The starting design is an antibody Fv set against a winged helix-turn-helix transcriptional regulator from a Nanoarchaeota archaeon.

Target: MESEELIGYIYSSSLRRDVIKFLEKNTRARPIEIAKSIGKYQSHISNVLIAFEKEGLVKCITPQKRTWRVYTLTEVGKNVSKRL

Starting design: VH: DVQLQESGPGLVKPSQSLSLTCTVTGYSITSGRAENWIRQFPGNELEWMGYISSSGSTSYNPSLKSRISITRDTSKNQFFLQLNPVTTEDTATYYCARALGFRSALGYWGQGTLVTVSA VL: DIKMTQSPSLMSASPGEKVTMTCSASSSIDFVYWYQQKPRSSPKPWIYLTSRLMSGVPARFSGSGSGTSYSLTISSMEAEDAATYYCQQVQSLPYTFGAGTKLEIK

A model of the two together, with the target as the first chain:
């Protein structure tokens, strides 16, 4: 079971919730795809994804590519998304 | 500068309680990261013992569940390990450590303190 | 519990040699974390998120892998790289470490 602090970190921000929900629905995505769907700037989405990766919630599956970074939920991220 | 430092008795008798303190400087233990205890046995095997989260919630290694307690004093910026009862198999170097994020590496470690359990 | 198995337990390398050590997980994980430990010192975080170097780690180190199979590579051995290296998973509680690979300089 994921910690209450991790759930609260995501729940406290609509942007964080929306990014997690998008990745739950779409399996994998680039930051620009998420930005277009949510109606936010790509830079804001990229910053969220970078922070999520450091926390272990998402994984960049193309880390060597600067312009075509693709993200997916980790097992921790999937478990957290079920509780949102 | 971030620093963690372990302190406590280096010798404990079997069947008694092991109590250790980790004193933290350079950040607050309520600041969103978990504080961990790890031990290293003779022969160098590492075992994660448990953590206390920034909100005070605990999680323990099931191998230690009935014997371990992790607590804190936020006013002193300290957290504590109690292991009771101990046997000679609990002889190890004990480290306190801070996680870098919710599910991430242990980024800062104390210097370690050797605890010998012997009659 | 996810068991982390490191191989080899002990290895030696001459200066300039390429070094590769492995870490396997008993079930699929998303990331591995590596620590370097020298005698009489605490473990130091070395590589995080499988492939990202901690600040101050020489560029000759790299990490790779996915699923159940991960590795740490030193492109050209230096004497200061002699140490024990541990891998760790933090995906499932309890968090678990490998038994370590001791790397010696020839």
């Amino acid at each position: 079971m994921e910690s209450e602090e991790l759930i609260g970190y995501i729940y406290s921000s609509s942007l964080r919730r929306d990014v997690i929900k998008f990745l739950e629905k779409n399996t994998r995505a680039r930051p620009i795809e998420i930005a277009k769907s949510i109606g936010k700037y790509q830079s804001h989405i990229s910053n969220v994804l970078i922070a999520f990766e450091k926390e272990g919630l998402v994984k960049c599956i193309t880390p060597q590519k600067r312009t075509w970074r693709v993200y997916t939920l980790t097992e921790v991220g999937k478990n957290v998304s079920k509780r949102l | 500068d971030v620093q963690l430092q372990e302190s406590g008795p280096g010798l404990v008798k079997p069947s008694q309680s092991l109590s250790l303190t980790c004193t933290v400087t350079g950040y607050s233990i309520t600041s969103g990261r978990a504080e961990n205890w790890i031990r290293q046995f003779p022969g160098n095997e590492l075992e994660w013992m448990g953590y206390i989260s920034s909100s005070g919630s605990t999680s323990y290694n099931p191998s230690l569940k009935s014997r371990i307690s992790i607590t804190r004093d936020t006013s002193k910026n300290q957290f504590f390990l109690q292991l009771n009862p101990v046997t000679t198999e609990d002889t190890a170097t004990y480290y306190c450590a801070r996680a870098l994020g919710f599910r991430s590496a242990l980024g800062y470690w104390g210097q370690g303190t050797l605890v010998t359990v012997s009659a | 519990d996810i068991k982390m198995t490191q191989s080899p337990s002990l290895m030696s390398a001459s200066p300039g040699e390429k070094v590769t050590m492995t870490c396997s997980a008993s079930s699929s994980i998303d990331f591995v974390y590596w620590y370097q430990q020298k005698p009489r010192s605490s473990p130091k975080p070395w590589i995080y998120l499988t492939s990202r170097l901690m600040s101050g780690v020489p560029a000759r180190f790299s990490g790779s892998g996915s699923g159940t199979s991960y590795s740490l590579t030193i492109s050209s051995m230096e004497a200061e790289d002699a140490a024990t290296y541990y891998c760790q998973q933090v995906q499932s509680l309890p968090y678990t470490f490998g038994a370590g690979t001791k790397l010696e300089i020839k």

Every structure here is predicted, and every outcome reflects a computed rating of the interface, not a measurement. Numbering runs sequentially along each chain. Binder residues are marked VH or VL, and unmarked residues are the target's.

VH Phe102 rests against Glu5, Leu6, Tyr9 and Glu55, all in helices, while VH Arg103 forms a salt bridge with Glu2. VH Ser53 and VH Ser55 hydrogen-bond to Glu5. VL Asp30 and VL Phe31 meet Lys59 and Thr74, and VL Arg52 pairs with Glu53.

What happens with VH Gly56Arg/Gly101Arg and VL Asp30Asn, when the glycines graze Glu5 and Glu55, respectively, and the aspartate contacts Lys59, Thr74 and Glu75? The variant ranks far below the start and cannot be placed reliably. The arginines may be too bulky, though no single mutation can be blamed.

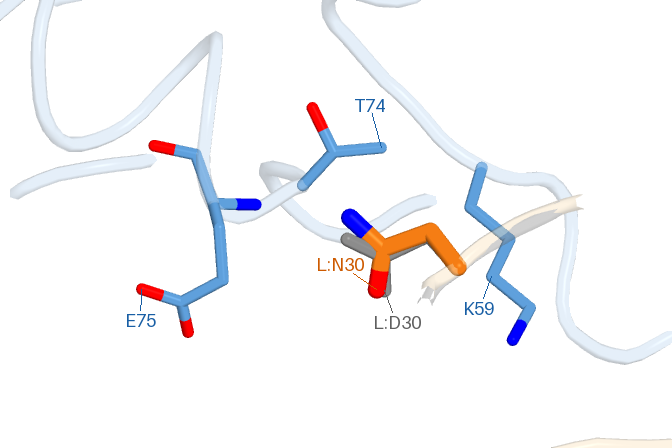
VL Asp30Asn, overlaid on the earlier pose near Lys59, Thr74 and Glu75, with the old side chain gray, the new orange and target residues blue. The close-ups each come from a single predicted structure, whose polar contacts are dashed; the discussion ignores those that don't recur across predictions.

How about VH Glu35Gln/Ala105Ile and VL Leu49Gly, where only the leucine has a steady target contact, with Glu53? This is a better predicted binder and becomes the running best. The glycine hardly reaches Glu53, but VL Arg52 now packs there, VL Tyr48 meets Lys54, and VL Phe31 trades Lys59 for Gly56. Removing the leucine may let its neighbours settle closer, although the VH mutations could contribute indirectly.

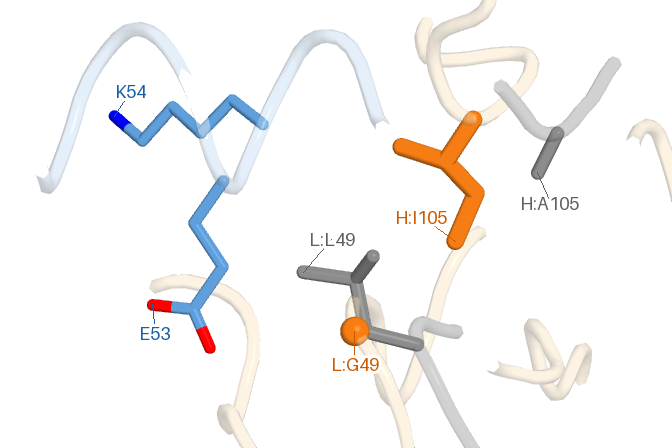
VL Leu49Gly and VH Ala105Ile, with Glu53 and Lys54.

What comes of VL Tyr33Phe/Gly49Pro/Gln91Glu, where the tyrosine brushes Lys54 and Gly56, the glycine Glu53, and the glutamine Glu75? The set is predicted to be very harmful, leaving no dependable pose. Proline might distort its loop, or the new glutamate might repel Glu75.

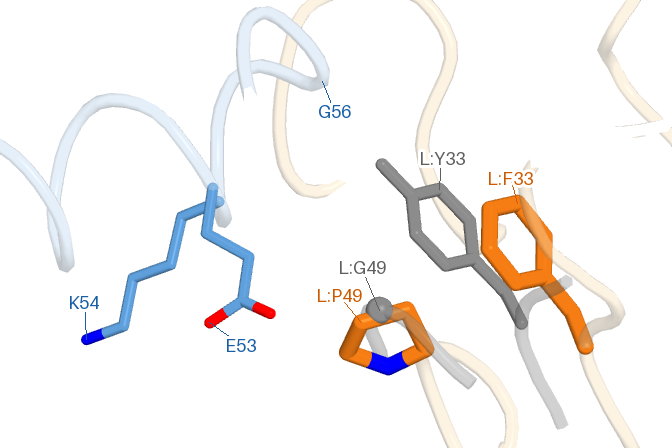
VL Tyr33Phe/Gly49Pro, with Glu53, Lys54 and Gly56.

VH Ser55 hydrogen-bonds to Glu5, VH Arg103 pairs with Glu2, and VL Ser51 hydrogen-bonds to Gln64. How do VH Ser55Tyr/Arg103Phe and VL Ser51Arg fare? They rank lower than the running best. Each new side chain packs against the old partner, with the phenylalanine also touching Leu6 and Val76, but those polar links are gone. Packing seems an inadequate substitute.

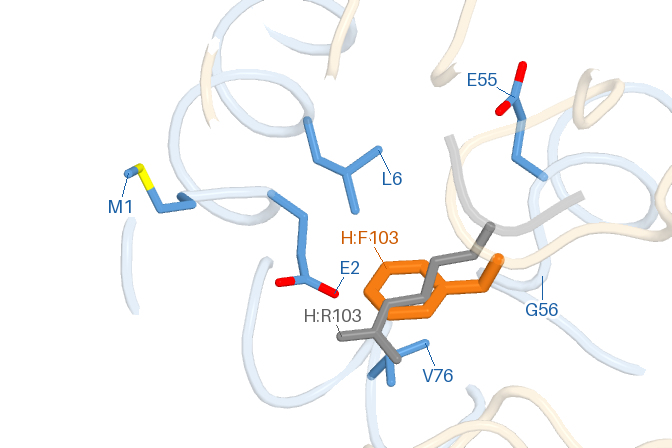
VH Arg103Phe among Glu2, Leu6, Glu55 and Val76.

And VH Gln35Trp/Ser53Phe/Ile105Gly, where only the serine engages the target, through a hydrogen bond to Glu5? Binding is predicted to weaken. The phenylalanine merely leans on Glu5, and VH Ser55 loses a hydrogen bond there while VH Ser54 gains one. That carboxylate probably prefers a hydroxyl to a ring, though the other mutations may matter too.

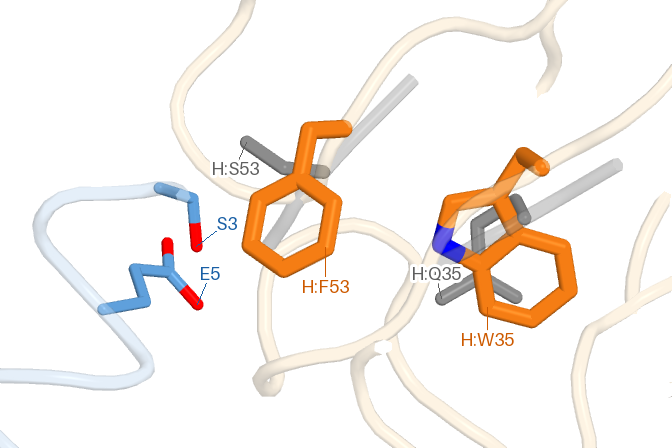
VH Gln35Trp/Ser53Phe, with Ser3 and Glu5.

Take VH Ser53His/Gly101Tyr with VL Arg52Gln. The serine bonds to Glu5, the glycine skims Glu55, and the arginine pairs with Glu53 beside the like-charged Arg69. Which way does this round go? It gives a far poorer predicted binder with no trustworthy placement. Crowding and loss of the salt bridge are both plausible causes.

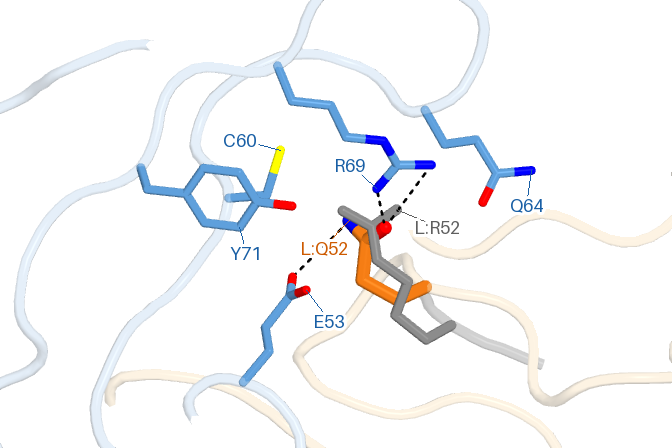
VL Arg52Gln near Glu53, Gln64 and Arg69.

What does VH Ala99His do, given that the alanine has no steady target contact? It is predicted to be helpful and joins the running best. The histidine makes no steady contact either, but VH Ser54 gains a hydrogen bond to Glu5, and VH Ser104 swaps one to Lys54 for a backbone bond to Glu55. Perhaps it adjusts the shape of CDR-H3.

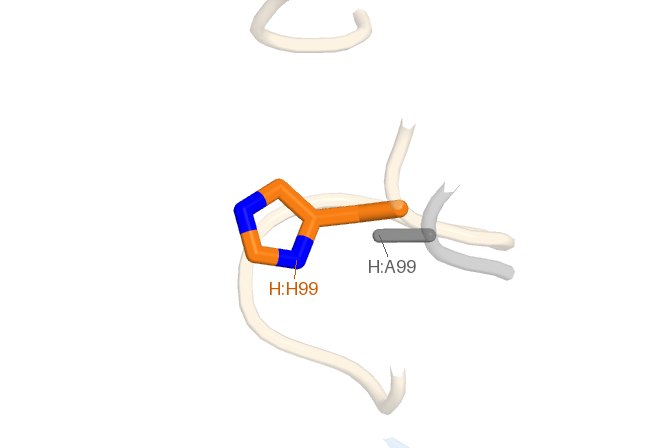
VH Ala99His, with no target residue close enough to draw.

What of VH Gly32Lys, at a glycine just within reach of Glu5? It ranks about the same and is not kept. The lysine only grazes Glu5 too, suggesting that an opposite charge adds little without a salt bridge.

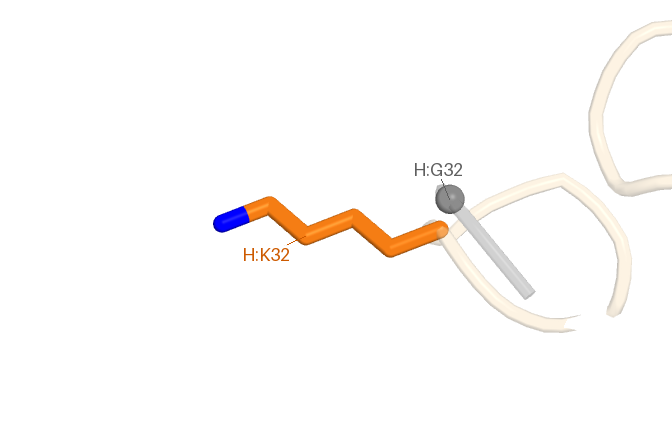
VH Gly32Lys, with no target residue in drawing range.

Where does VL Val32Ala/Gly49Leu/Gln91Glu land, with the valine off the target, the glycine brushing Glu53 and the glutamine against Glu75? It ranks far lower, and its pose is uncertain. Both sets containing VL Gln91Glu fare this way, which fits repulsion from Glu75 without proving it.

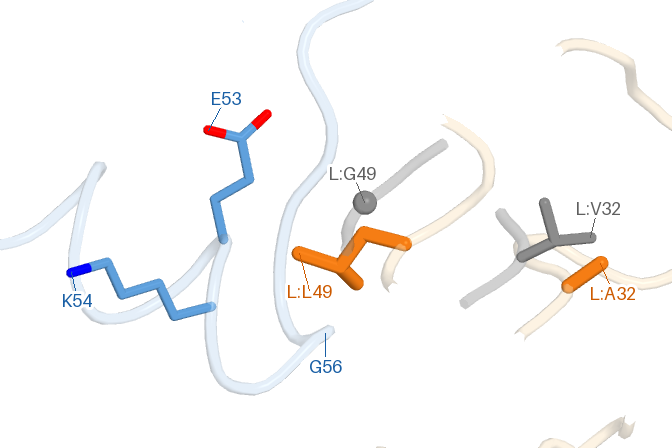
VL Val32Ala/Gly49Leu, with Glu53, Lys54 and Gly56.

VH Phe102 nestles among Glu5, Leu6, Tyr9 and Glu55, VL Phe31 covers Gly56 and Thr74, and VL Arg52 holds Glu53. What follows from VH Phe102Trp and VL Phe31Trp/Arg52Val? Predicted binding weakens sharply, and no convincing pose emerges. The larger rings may not fit, and valine cannot make a salt bridge.

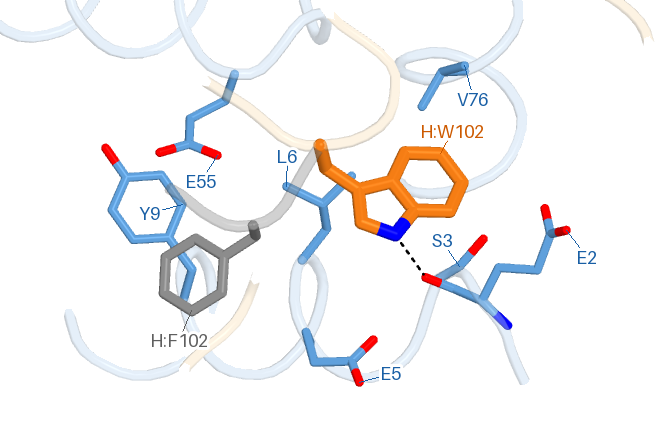
VH Phe102Trp among Glu5, Leu6, Tyr9 and Glu55.

Now consider VH Gly101Arg/Arg103Met with VL Phe31Asn. The glycine skims Glu55, the original arginine engages Glu2, Leu6, Glu55 and Val76, and the phenylalanine lies on Gly56 and Thr74. What would you expect? The combination is predicted to be very harmful, with no reliable pose to inspect. Lost charge pairing, lost ring packing or bulk in place of glycine could each be responsible.

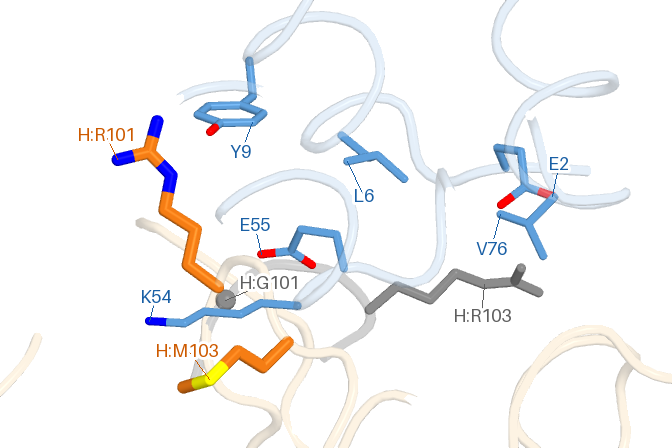
VH Gly101Arg/Arg103Met, overlaid on the earlier pose near Glu2, Glu55 and Val76.

How does VL Val90Tyr fare, replacing a valine with no steady target contact? It is a far poorer predicted binder. The tyrosine also stays off the target, but the pose shifts: VH Arg103 and VH Ser104 lose their backbone hydrogen bonds to Glu55, and VL Arg52 stops packing against Glu53. The larger ring probably disturbs how the loops sit together.

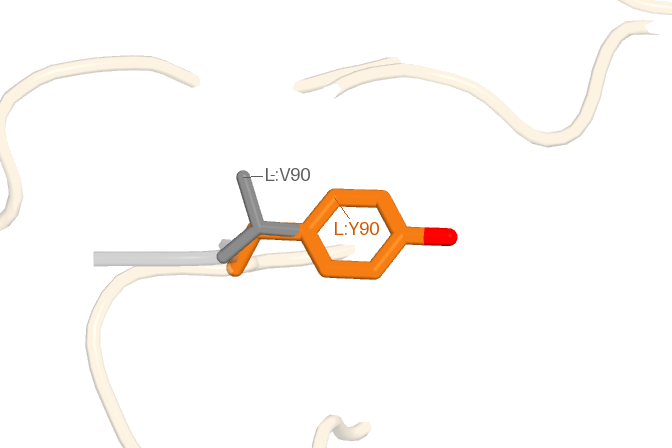
VL Val90Tyr, with no target residue near enough to show.

VH Ser54 hydrogen-bonds to Glu5, so what does VH Ser54His bring? It ranks lower. Histidine keeps the bond and adds packing, but neighbouring VH Ser55 loses its hydrogen bonds to Glu5. The ring apparently costs its neighbour more than it contributes.

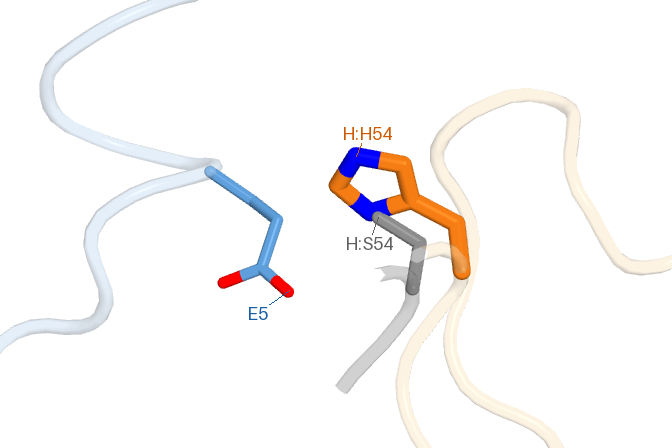
VH Ser54His beside Glu5.

What about VL Ser51Asn/Leu93Gln/Tyr95Phe, where the serine grazes Pro63 and the others lack steady target contacts? The set is predicted to strengthen binding and becomes the running best. The asparagine packs against Gln64 and makes a backbone hydrogen bond to it, while the other two remain off the target. That contact is a plausible explanation, but this round does not isolate it.

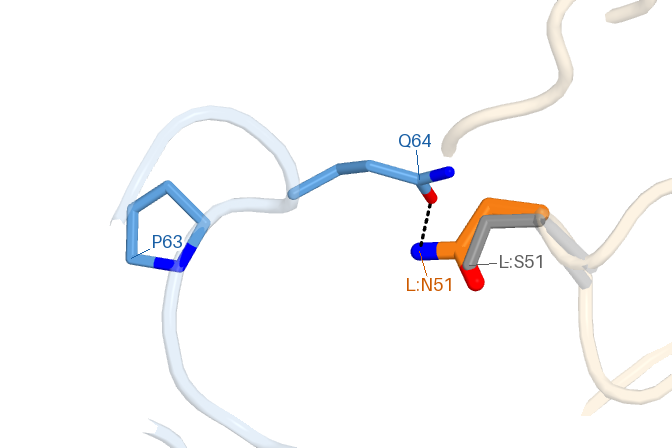
VL Ser51Asn with Pro63 and Gln64.

VH Ser54 bonds to Glu5, while VL Asp30 and VL Arg52 form salt bridges with Lys59 and Glu53. Where do VH Ser54Asn and VL Asp30Asn/Arg52Asp lead? The variant ranks far lower and has no dependable pose. A likely cause is that both charge pairs are removed and an acid would face Glu53.

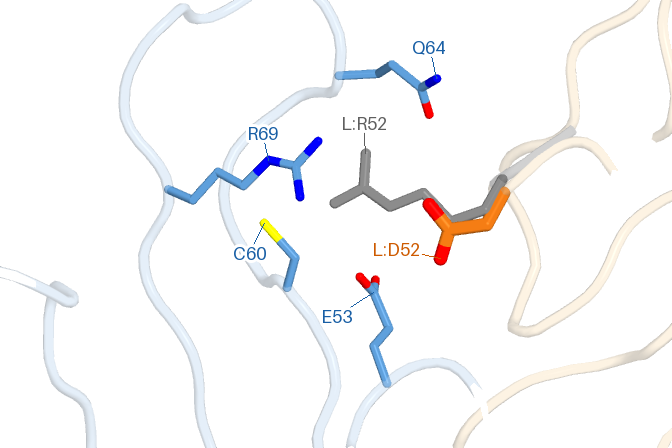
VL Arg52Asp, overlaid on the earlier pose near Glu53, Gln64 and Arg69.

What is the effect of VH Ser104Thr, when the serine packs against Glu55 and makes a backbone hydrogen bond to it? It is predicted to weaken binding greatly. Threonine bonds to the backbone of Lys54 instead, while VH Arg103 loses its backbone bond to Glu55 and VL Asn51 its bond to Gln64. An extra methyl group seems enough to unsettle this part of the interface.

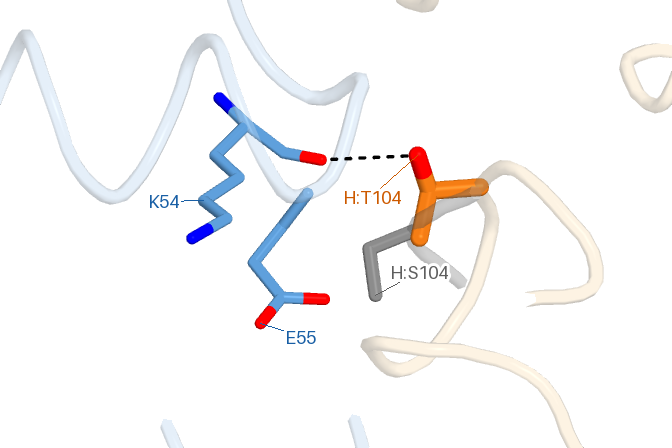
VH Ser104Thr with Lys54 and Glu55.

The overall best carries VH Glu35Gln/Ala99His/Ala105Ile and VL Leu49Gly/Ser51Asn/Leu93Gln/Tyr95Phe. It ranks far higher than the start, and its interface is predicted with confidence.

Final design: VH: DVQLQESGPGLVKPSQSLSLTCTVTGYSITSGRAQNWIRQFPGNELEWMGYISSSGSTSYNPSLKSRISITRDTSKNQFFLQLNPVTTEDTATYYCARHLGFRSILGYWGQGTLVTVSA VL: DIKMTQSPSLMSASPGEKVTMTCSASSSIDFVYWYQQKPRSSPKPWIYGTNRLMSGVPARFSGSGSGTSYSLTISSMEAEDAATYYCQQVQSQPFTFGAGTKLEIK

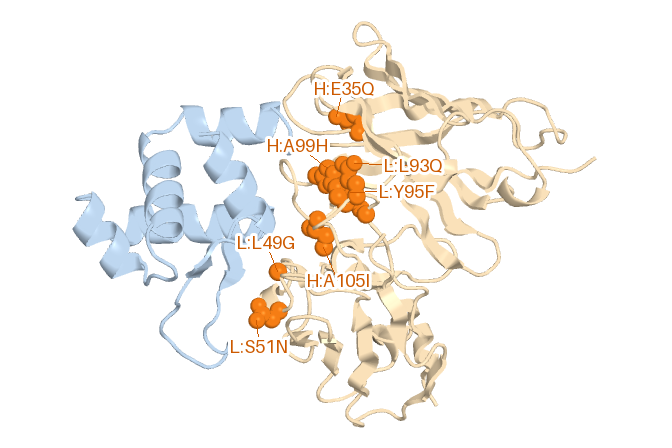
The final complex, with the target pale blue, the binder pale orange and side chains that differ from the start as orange spheres.

So what does this target want? On its largely acidic face, the predictions favor small hydrogen-bonding serines at VH 53 to 55 around Glu5, phenylalanine at VH 102 against Leu6 and Tyr9, arginine at VH 103 for Glu2, and serine at VH 104, with the CDR-H3 backbone bonded to Glu55. Histidine at VH 99 appears to help indirectly. They also favor aspartate at VL 30 for Lys59, phenylalanine at VL 31 over Gly56 and Thr74, tyrosine at VL 48 on Lys54, glycine at VL 49, asparagine at VL 51 by Gln64, and arginine at VL 52 for Glu53. Many of these preferences rest on modelled contacts or grouped mutations.

The clearest things to avoid, each tested alone, are the bulkier histidine at VH 54, threonine at VH 104 and tyrosine at VL 90. Less certainly, the predictions disfavor large residues at VH 53 and VH 101, an acid at VL 91, and giving up the salt bridges.